# Designing a minibinder against a BrnT family toxin

The target is a bacterial toxin of the BrnT family.

Target sequence: MDYEWDPRKAAHNLSKHGVDFADAVVALEDENALTIEDRDSGELRFKTLGMGPYLKVLYVVHAERGNNRIRIISARRATRREIRQYYQGLDHHG

Starting minibinder: MSPVEEFARELRRRIEENPSRVSLKIFRIALRIAKRIKERDPEEGREFLRILLEVLREFMRFARSSGVDVEEKLREASEIEREAYEALR

Backbone model:
């Protein structure tokens, strides 16, 4: 899986949300991440809740391209509600 | 409070509420992350591993005392514990 992003968007995201896109990659590689399609974009986009490198759940917006490429668009820390959703997904397996 | 301390506090809370609903997947995720941190900063990674071991042992203690069928979870937890000790070397 290859990850890519606009360096200017990465810098803006770090300034705005305090999240490095490199950390978002860790969240996208989380085997237990929750991913849904983002219906509000004209581009095919996805929203992922995944565990980041400092044990914080991240919310990552990304576009998937053919040939195992992922473009990261934005990343932020998950809200309390989103964290509960992530943990409930883990509890599902029993 | 550090990220690992925040993680430990939240996971302890969930364990105390209902250990039978705690997924061992969260411990496997934490173990993977701790190993990656250790590759870049061995002392930070070892500290994460020590805290992970503390919480994992608390999980096993609470699960044994719960009176719920948790033998498969305890077996998995013991395996994760062994892997964490190997990573500390």
């Amino acid at each position: 899986m290859d990850y890519e992003w606009d360096p200017r968007k990465a810098a803006h995201n770090l300034s705005k949300h305090g999240v490095d896109f490199a950390d978002a990659v860790v969240a996208l590689e989380d085997e237990n991440a929750l991913t849904i399609e983002d219906r509000d974009s004209g581009e095919l986009r996805f929203k992922t809740l995944g565990m980041g490198p400092y044990l914080k759940v991240l919310y990552v917006v990304h576009a998937e391209r053919g040939n195992n490429r992922i473009r990261i668009i934005s990343a932020r820390r998950a809200t309390r509600r989103e964290i509960r959703q992530y943990y409930q997904g883990l509890d599902h397996h029993g | 409070m550090s990220p690992v301390e925040e993680f430990a506090r939240e996971l302890r809370r969930r364990i105390e509420e209902n250990p039978s609903r705690v997924s061992l997947k969260i411990f496997r995720i934490a173990l993977r992350i701790a190993k990656r941190i250790k590759e870049r900063d061995p002392e930070e990674g070892r500290e994460f591993l020590r805290i992970l071991l503390e919480v994992l042992r608390e999980f096993m203690r609470f699960a044994r005392s719960s009176g719920v069928d948790v033998e498969e979870k305890l077996r998995e937890a013991s395996e994760i514990e062994r892997e964490a000790y190997e990573a500390l070397r």

All structures and effects on binding described here were computed rather than measured, and may be mistaken.

## Trial 1: I33Q + R36E

I33Q + R36E was predicted to strengthen binding greatly. In the binder's second helix, Ile33 had rested against target Pro53 and Leu55. Gln33 kept that packing and added hydrogen bonds to the backbone of target Gly52, Tyr54 and Leu55, a natural partner for an amide side chain. Binder Arg36 had only grazed target Val26, and Glu36 made no lasting contact. The first helix also gained packing against target Arg84, Tyr87 and Gln88.

Neither change could be credited alone. Both entered the template, the best design so far, on which the next trial was built.

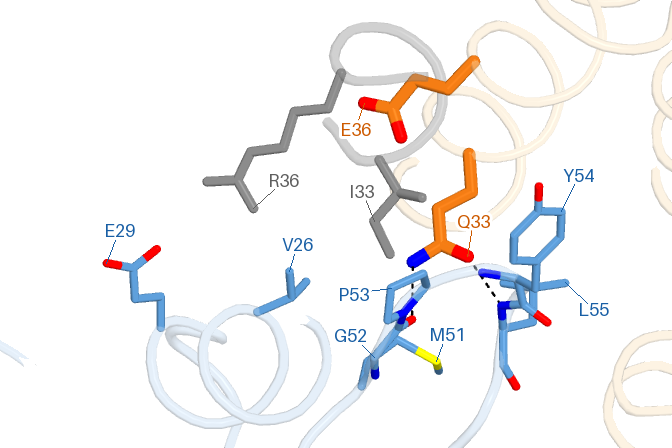
I33Q + R36E near target Val26, Glu29 and Met51 through Leu55, with old side chains in gray, new ones in orange and target residues in blue. Throughout, dashed lines are the polar contacts of just the one model drawn; the text counts only contacts that most of the models share.

## Trial 2: P3D + E10Y + R21Y + F48W

Predicted binding was weaker with P3D + E10Y + R21Y + F48W. Binder Asp3 formed a salt bridge with target Lys56, but further along the first helix, Tyr10 lost the contact Glu10 had made with target Arg84. Binder Leu11 and Arg14 also let go of target Tyr87 and Gln88, respectively, while Tyr21 and Trp48 kept their predecessors' partners. A looser first helix may have outweighed the new charge pair, and the template stayed as it was.

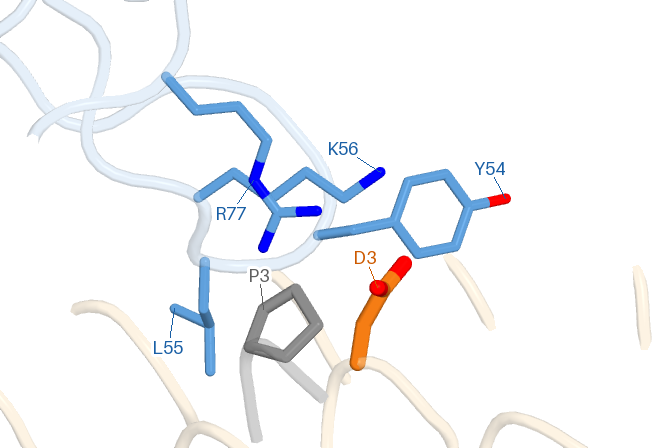
P3D beside target Tyr54, Leu55, Lys56 and Arg77.

## Trial 3: R14N + Q33F + I37A

R14N + Q33F + I37A was predicted to impair binding severely and was dropped. The binder could not be placed reliably, so only the old contacts offered clues. Its Arg14 had formed a salt bridge with target Asp91, Gln33 had bonded to the target backbone, and Ile37 had leaned on target Tyr54. Removing a charge, an amide and a branched hydrophobic side chain together may have been too disruptive.

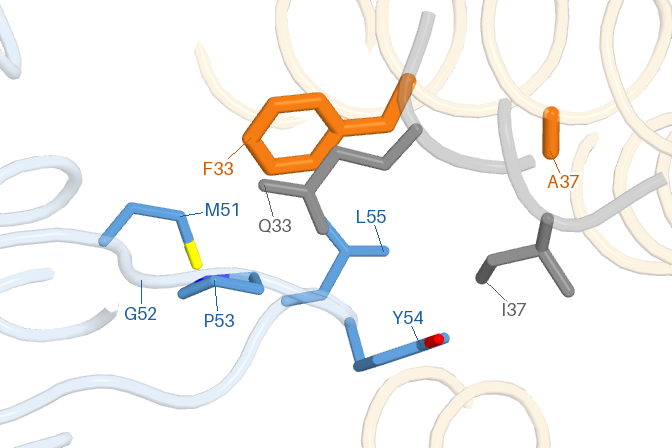
Q33F + I37A beside target Met51 through Leu55.

## Trial 4: E10Y + I26M

With E10Y + I26M, predicted binding was far weaker, and no dependable model of the complex emerged. In the template, which was retained, Glu10 lay against target Arg84 and Tyr87, and Ile26 against target Tyr87 and Leu90. Both changes thus altered the surroundings of one target ring, where a bulky tyrosine and a flexible methionine may have fitted poorly.

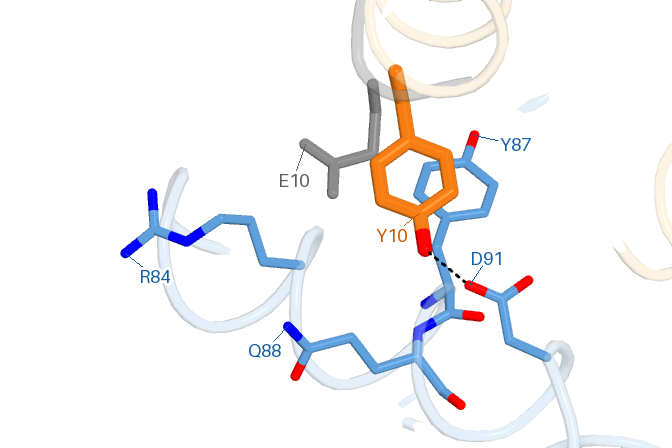
E10Y with target Arg84, Tyr87, Gln88 and Asp91.

## Trial 5: P3I + V4A + I29L + R40L

P3I + V4A + I29L + R40L was predicted to weaken binding and was not kept. Binder Ile3 added packing against target Tyr54, but Leu40 could not supply the hydrogen bond that Arg40 had made to that tyrosine. Binder positions 4 and 29 had made only glancing contacts to begin with. The missing bond may have mattered, as may the lost packing of binder Glu10 against target Arg84 and binder Leu11 against target Tyr87.

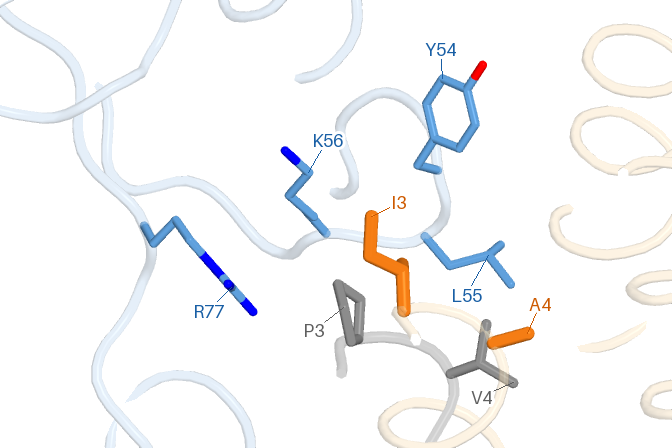
P3I + V4A near target Tyr54, Leu55, Lys56 and Arg77.

## Trial 6: E10M + I26F + I37N + R40A

Predicted binding was much weaker after E10M + I26F + I37N + R40A, so the template stood. There was no trustworthy bound structure to inspect. Binder Glu10 and Ile26 had both touched target Tyr87, while binder Ile37 and Arg40 had engaged target Tyr54. The changes plausibly disturbed the hold on both tyrosines at once.

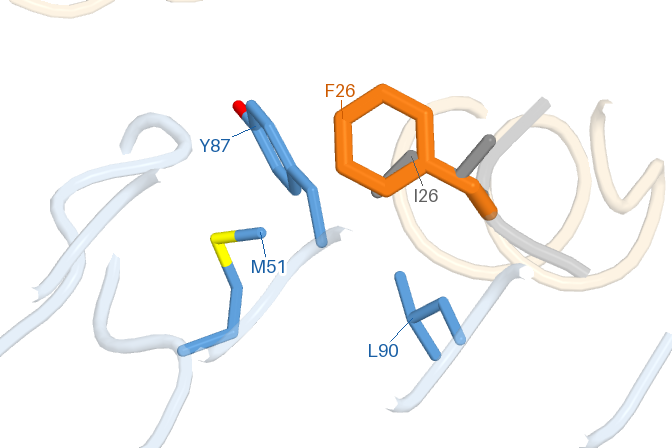
I26F with target Met51, Tyr87 and Leu90.

## Trial 7: F48Y + V70A

F48Y + V70A was predicted to improve binding and became the new template. In the binder's third helix, Phe48 had packed against target Tyr54 and Leu55. Tyr48 preserved that fit and, with its added hydroxyl, formed a hydrogen bond to the backbone of target Tyr54. Binder Glu44 also settled against that residue. Position 70, in a binder loop, had no stable contact before or after, making Tyr48 the likelier contributor, though it was not tested alone.

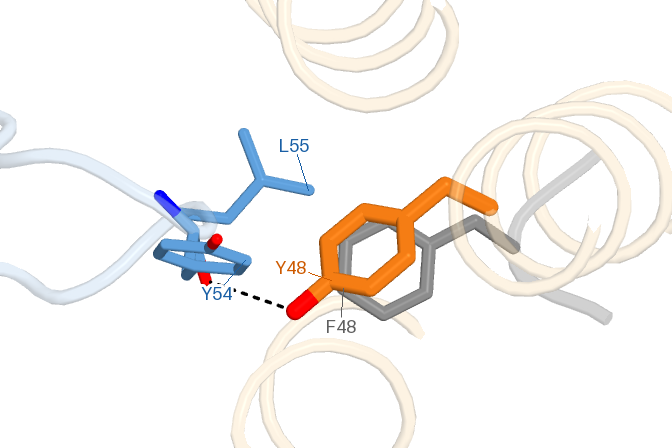
F48Y next to target Tyr54 and Leu55.

## Trial 8: E10M + R13Y + R21K

E10M + R13Y + R21K was predicted to impair binding and was set aside. Binder Met10 still touched target Ile83 and Tyr87, but no longer Arg84, whose positive charge had suited glutamate. R13Y removed a like charge near that arginine without establishing a contact, and binder Lys21 remained peripheral. Binder Tyr48 also lost its hydrogen bond. These losses apparently outweighed gains that included a backbone hydrogen bond from binder Ser23 to target Asp91.

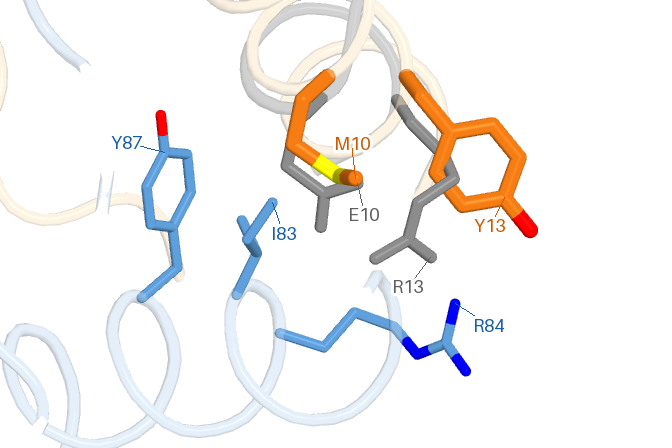
E10M + R13Y near target Ile83, Arg84 and Tyr87.

## Trial 9: P3L + R21A + Y48W

P3L + R21A + Y48W made predicted binding far weaker and was discarded. Binder Trp48 still lay against target Tyr54 and Leu55, but the hydrogen bond to the Tyr54 backbone vanished, along with the packing from binder Glu44. Binder Leu3 gained contact with target Tyr54, and Ala21, like Arg21, merely brushed target Asp91. Losing the hydroxyl probably contributed, and so might losing proline's rigidity at the start of the first helix.

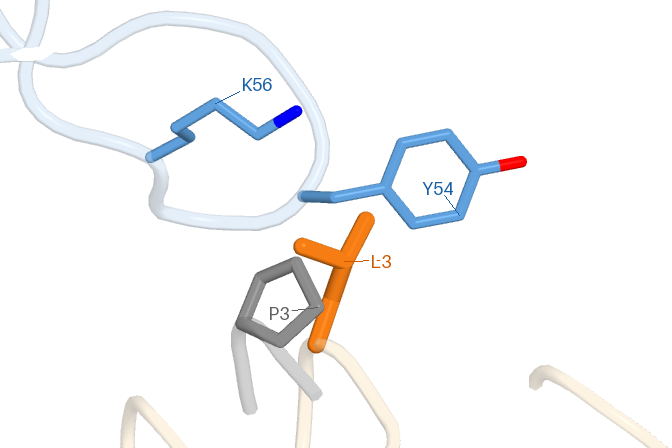
P3L beside target Tyr54 and Lys56.

## Trial 10: P3Y + R14L + S23Y

P3Y + R14L + S23Y was predicted to weaken binding, leaving the template unchanged. Binder Leu14 gave up arginine's salt bridge to target Asp91, Tyr23 touched target Asp91 instead of Leu90, and Tyr3 reached target Arg77. Other contacts shifted too: binder Glu17 paired with target Arg84, binder Glu10 left target Tyr87, and binder Tyr48 lost its hydrogen bond. The new arrangement seemed a poorer match for the target's helix.

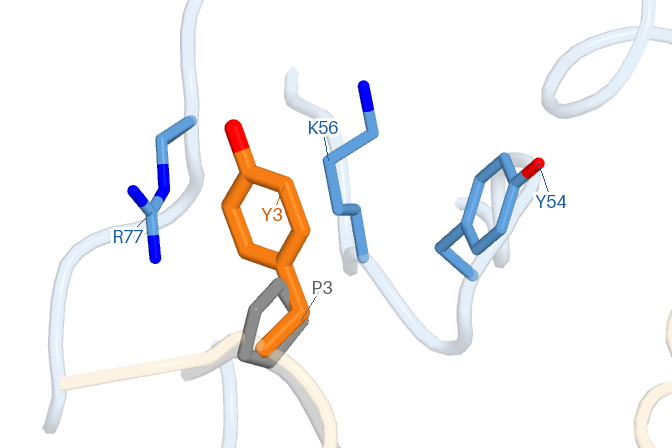
P3Y with target Tyr54, Lys56 and Arg77.

## Trial 11: P3L + Q33Y

Predicted binding was much weaker with P3L + Q33Y, and neither change was kept. The binder's position was too uncertain to read new contacts. Its Pro3 had rested on target Lys56, and its Gln33 had bonded to the backbone of target Gly52, Tyr54 and Leu55. A large, rigid ring may have suited that turn poorly, although the proline change could also have been responsible.

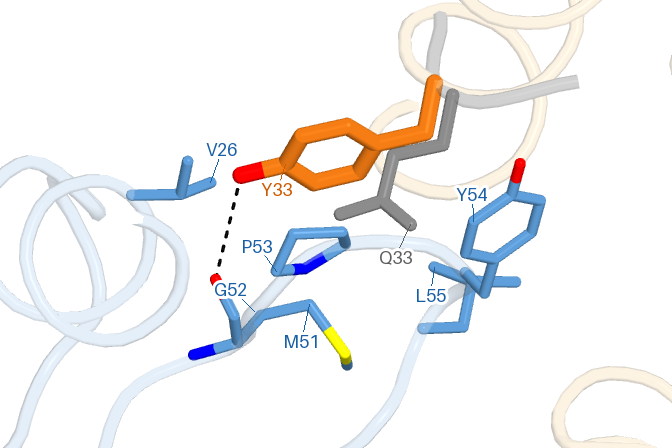
Q33Y near target Val26 and Met51 through Leu55.

## Trial 12: Q33N + V68G

Q33N + V68G was predicted to impair binding and was not carried forward. Binder Asn33, one carbon shorter than glutamine, bonded to the same stretch of target backbone, while its packing moved from target Pro53 and Leu55 to Tyr54 and Leu55. Binder loop position 68 had no persistent contact in either form. The contacts did not clearly explain the decline.

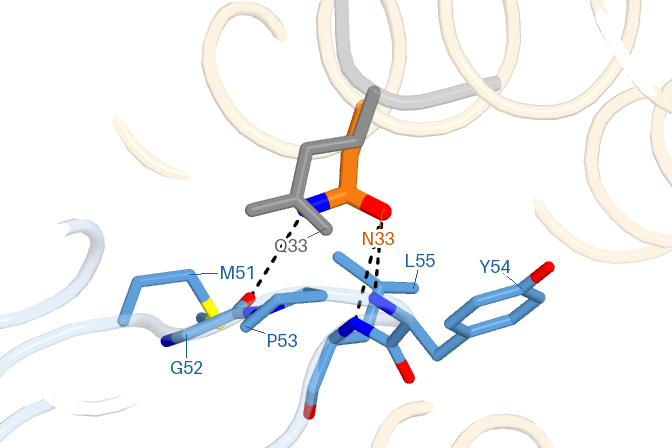
Q33N beside target Met51 through Leu55.

## Trial 13: V4L + R13F + L53I

With V4L + R13F + L53I, predicted binding was stronger, and all three changes joined the template. Binder Arg13 had held a positive charge close to target Arg84. Phe13 packed against that arginine instead, and binder Ser23 gained a backbone hydrogen bond to target Asp91. Binder Leu4 only skimmed target Leu55, and binder Ile53 stayed off the interface.

Trading repulsion for packing was a plausible benefit. A ring was no guarantee, however, since Tyr13 had made no such contact alongside the other changes of trial 8.

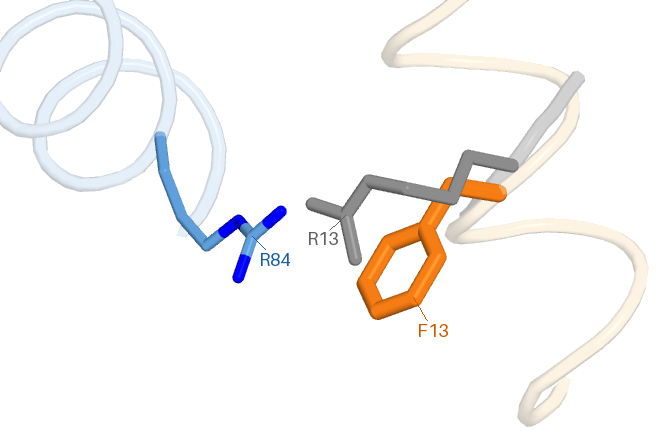
R13F next to target Arg84.

## Trial 14: Q33F + R40V

Q33F + R40V was predicted to weaken binding, so the template was retained. Binder Phe33 spread across target Val26, Met51, Gly52, Pro53 and Leu55, but could not make glutamine's hydrogen bonds. R40V removed the bond to target Tyr54, and binder Ser23 lost its bond to target Asp91. Broader packing apparently did not repay these polar losses.

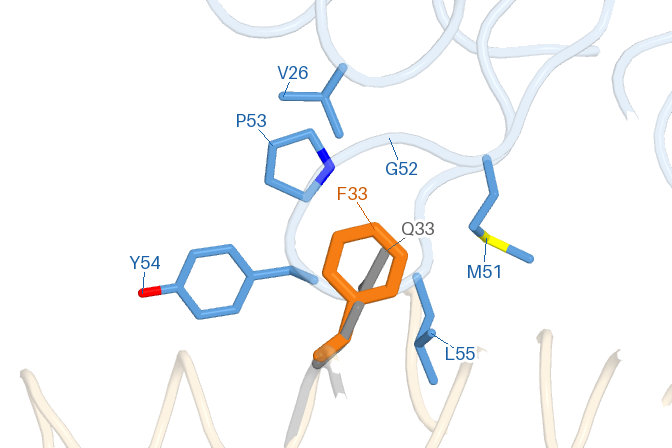
Q33F with target Val26 and Met51 through Leu55.

## Trial 15: R9E + E16K + Q33I + V68G

R9E + E16K + Q33I + V68G was predicted to strengthen binding and became the template. Binder position 33 returned to isoleucine, exchanging its hydrogen bonds for hydrophobic packing against target Met51, Tyr54 and Leu55. R9E removed a positive charge near target Arg80, while binder positions 16 and 68 made no lasting contact. Binder Ile29 also gained packing against target Met51, and the backbone of binder Met1 bonded to target Arg77.

Reduced repulsion and the new contacts may both have helped. The bonds made by Gln33 were evidently dispensable here, a reason not to credit them with the whole gain in trial 1.

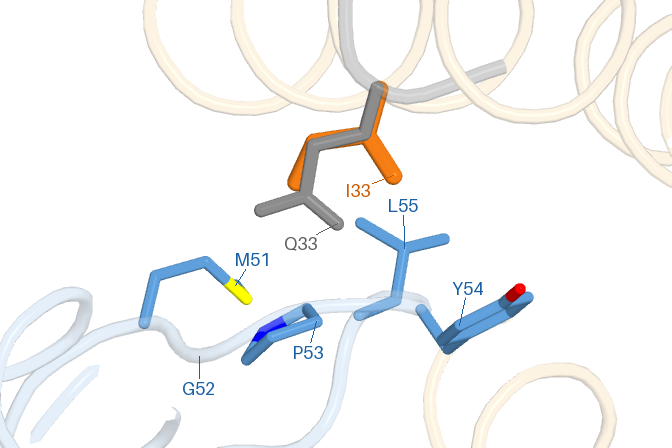
Q33I beside target Met51 through Leu55.

## Trial 16: F13E + K16E + I26L + I33F

F13E + K16E + I26L + I33F was predicted to impair binding sharply and was dropped. Binder Glu13 lost the ring's packing against target Arg84 and formed no salt bridge in its place. Binder Leu26 kept isoleucine's partners, Glu16 stayed clear of the target, and Phe33 reached target Val26, Gly52 and Pro53 but left Tyr54. Binder Met1 and Pro3 released target Arg77, and binder Glu10 released target Ile83, suggesting that the first helix sat less snugly.

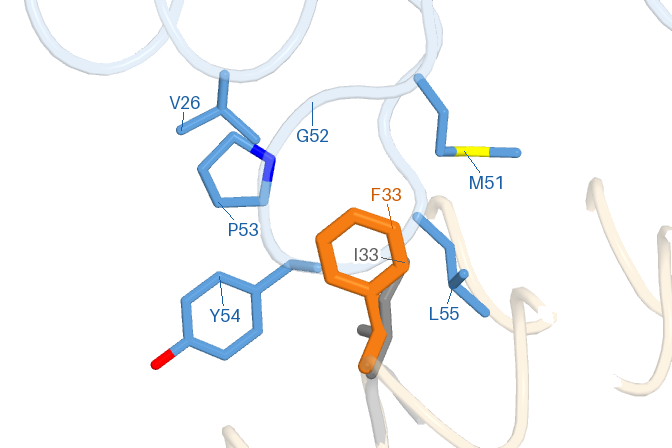
I33F near target Val26 and Met51 through Leu55.

## Trial 17: P3Q + K25N

Predicted binding was far weaker with P3Q + K25N, which was also discarded. Binder Gln3 kept proline's contact with target Lys56 but not Arg77. Binder Asn25 and Arg40 gained hydrogen bonds to target Asn32 and Tyr54, respectively. Against that, the binder lost the backbone bonds from Met1 and Ser23, and Ile29 left target Met51. Proline may have helped position the binder's N-terminus, though its effect was not isolated.

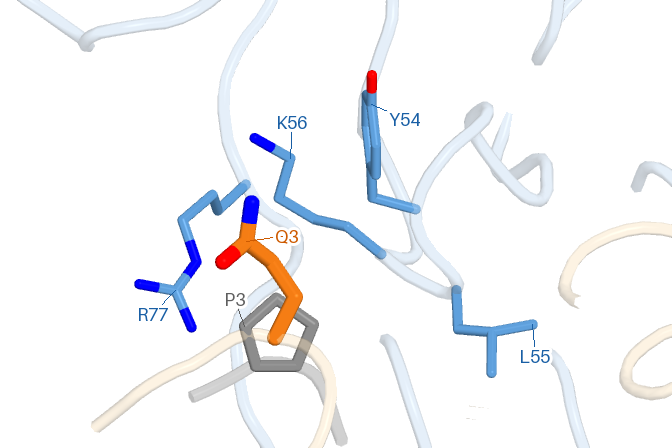
P3Q with target Tyr54, Leu55, Lys56 and Arg77.

## The final design

The best design came from trial 15, with predicted binding far stronger than at the start and a confidently modelled interface. It carried V4L + R9E + R13F + E16K + R36E + F48Y + L53I + V68G + V70A.

Final sequence: MSPLEEFAEELRFRIKENPSRVSLKIFRIALRIAKEIKERDPEEGREYLRILIEVLREFMRFARSSGGDAEEKLREASEIEREAYEALR

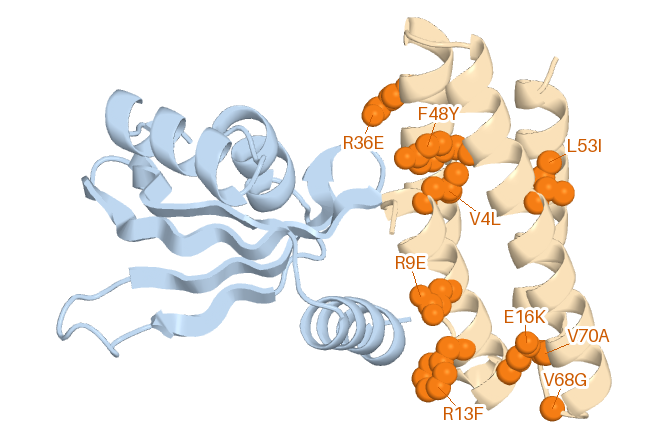
The final complex, with the target in pale blue, the binder in pale orange and side chains that differ from the start as orange spheres.

## What this target wants from a binder

The predictions favored a binder that held two target patches, although changes always came in groups, so each positional preference is an inference.

At the target helix bearing Arg84, Tyr87, Leu90 and Asp91, they favored matched charges around hydrophobic packing. Binder Glu10 paired with target Arg84, and binder Arg14 with target Asp91. Binder Leu11 and Ile26 covered target Tyr87, while the binder's small Ser23 sat against target Leu90. Phenylalanine at binder position 13 and glutamate at 9 avoided placing positive charges beside the target's arginines.

Around target Met51, Tyr54 and Leu55, the predictions favored hydrophobic packing from binder Phe7, Ile29, Ala30 and Ile37, with Tyr48 supplying both a ring and a hydrogen bond to the backbone. Binder position 33 did best with a medium-sized side chain, either isoleucine or glutamine. Nearby, binder Pro3 rested against target Lys56 and Arg77, and binder Glu6 formed a salt bridge with that arginine.

The choices to avoid in the binder were an aromatic ring at 33, tryptophan at 48, and the replacements tried for Pro3, Glu10, Arg14, Ile26, Ile37 and Arg40. Every design containing one of them had weaker predicted binding than its template, even when the new side chain touched more of the target.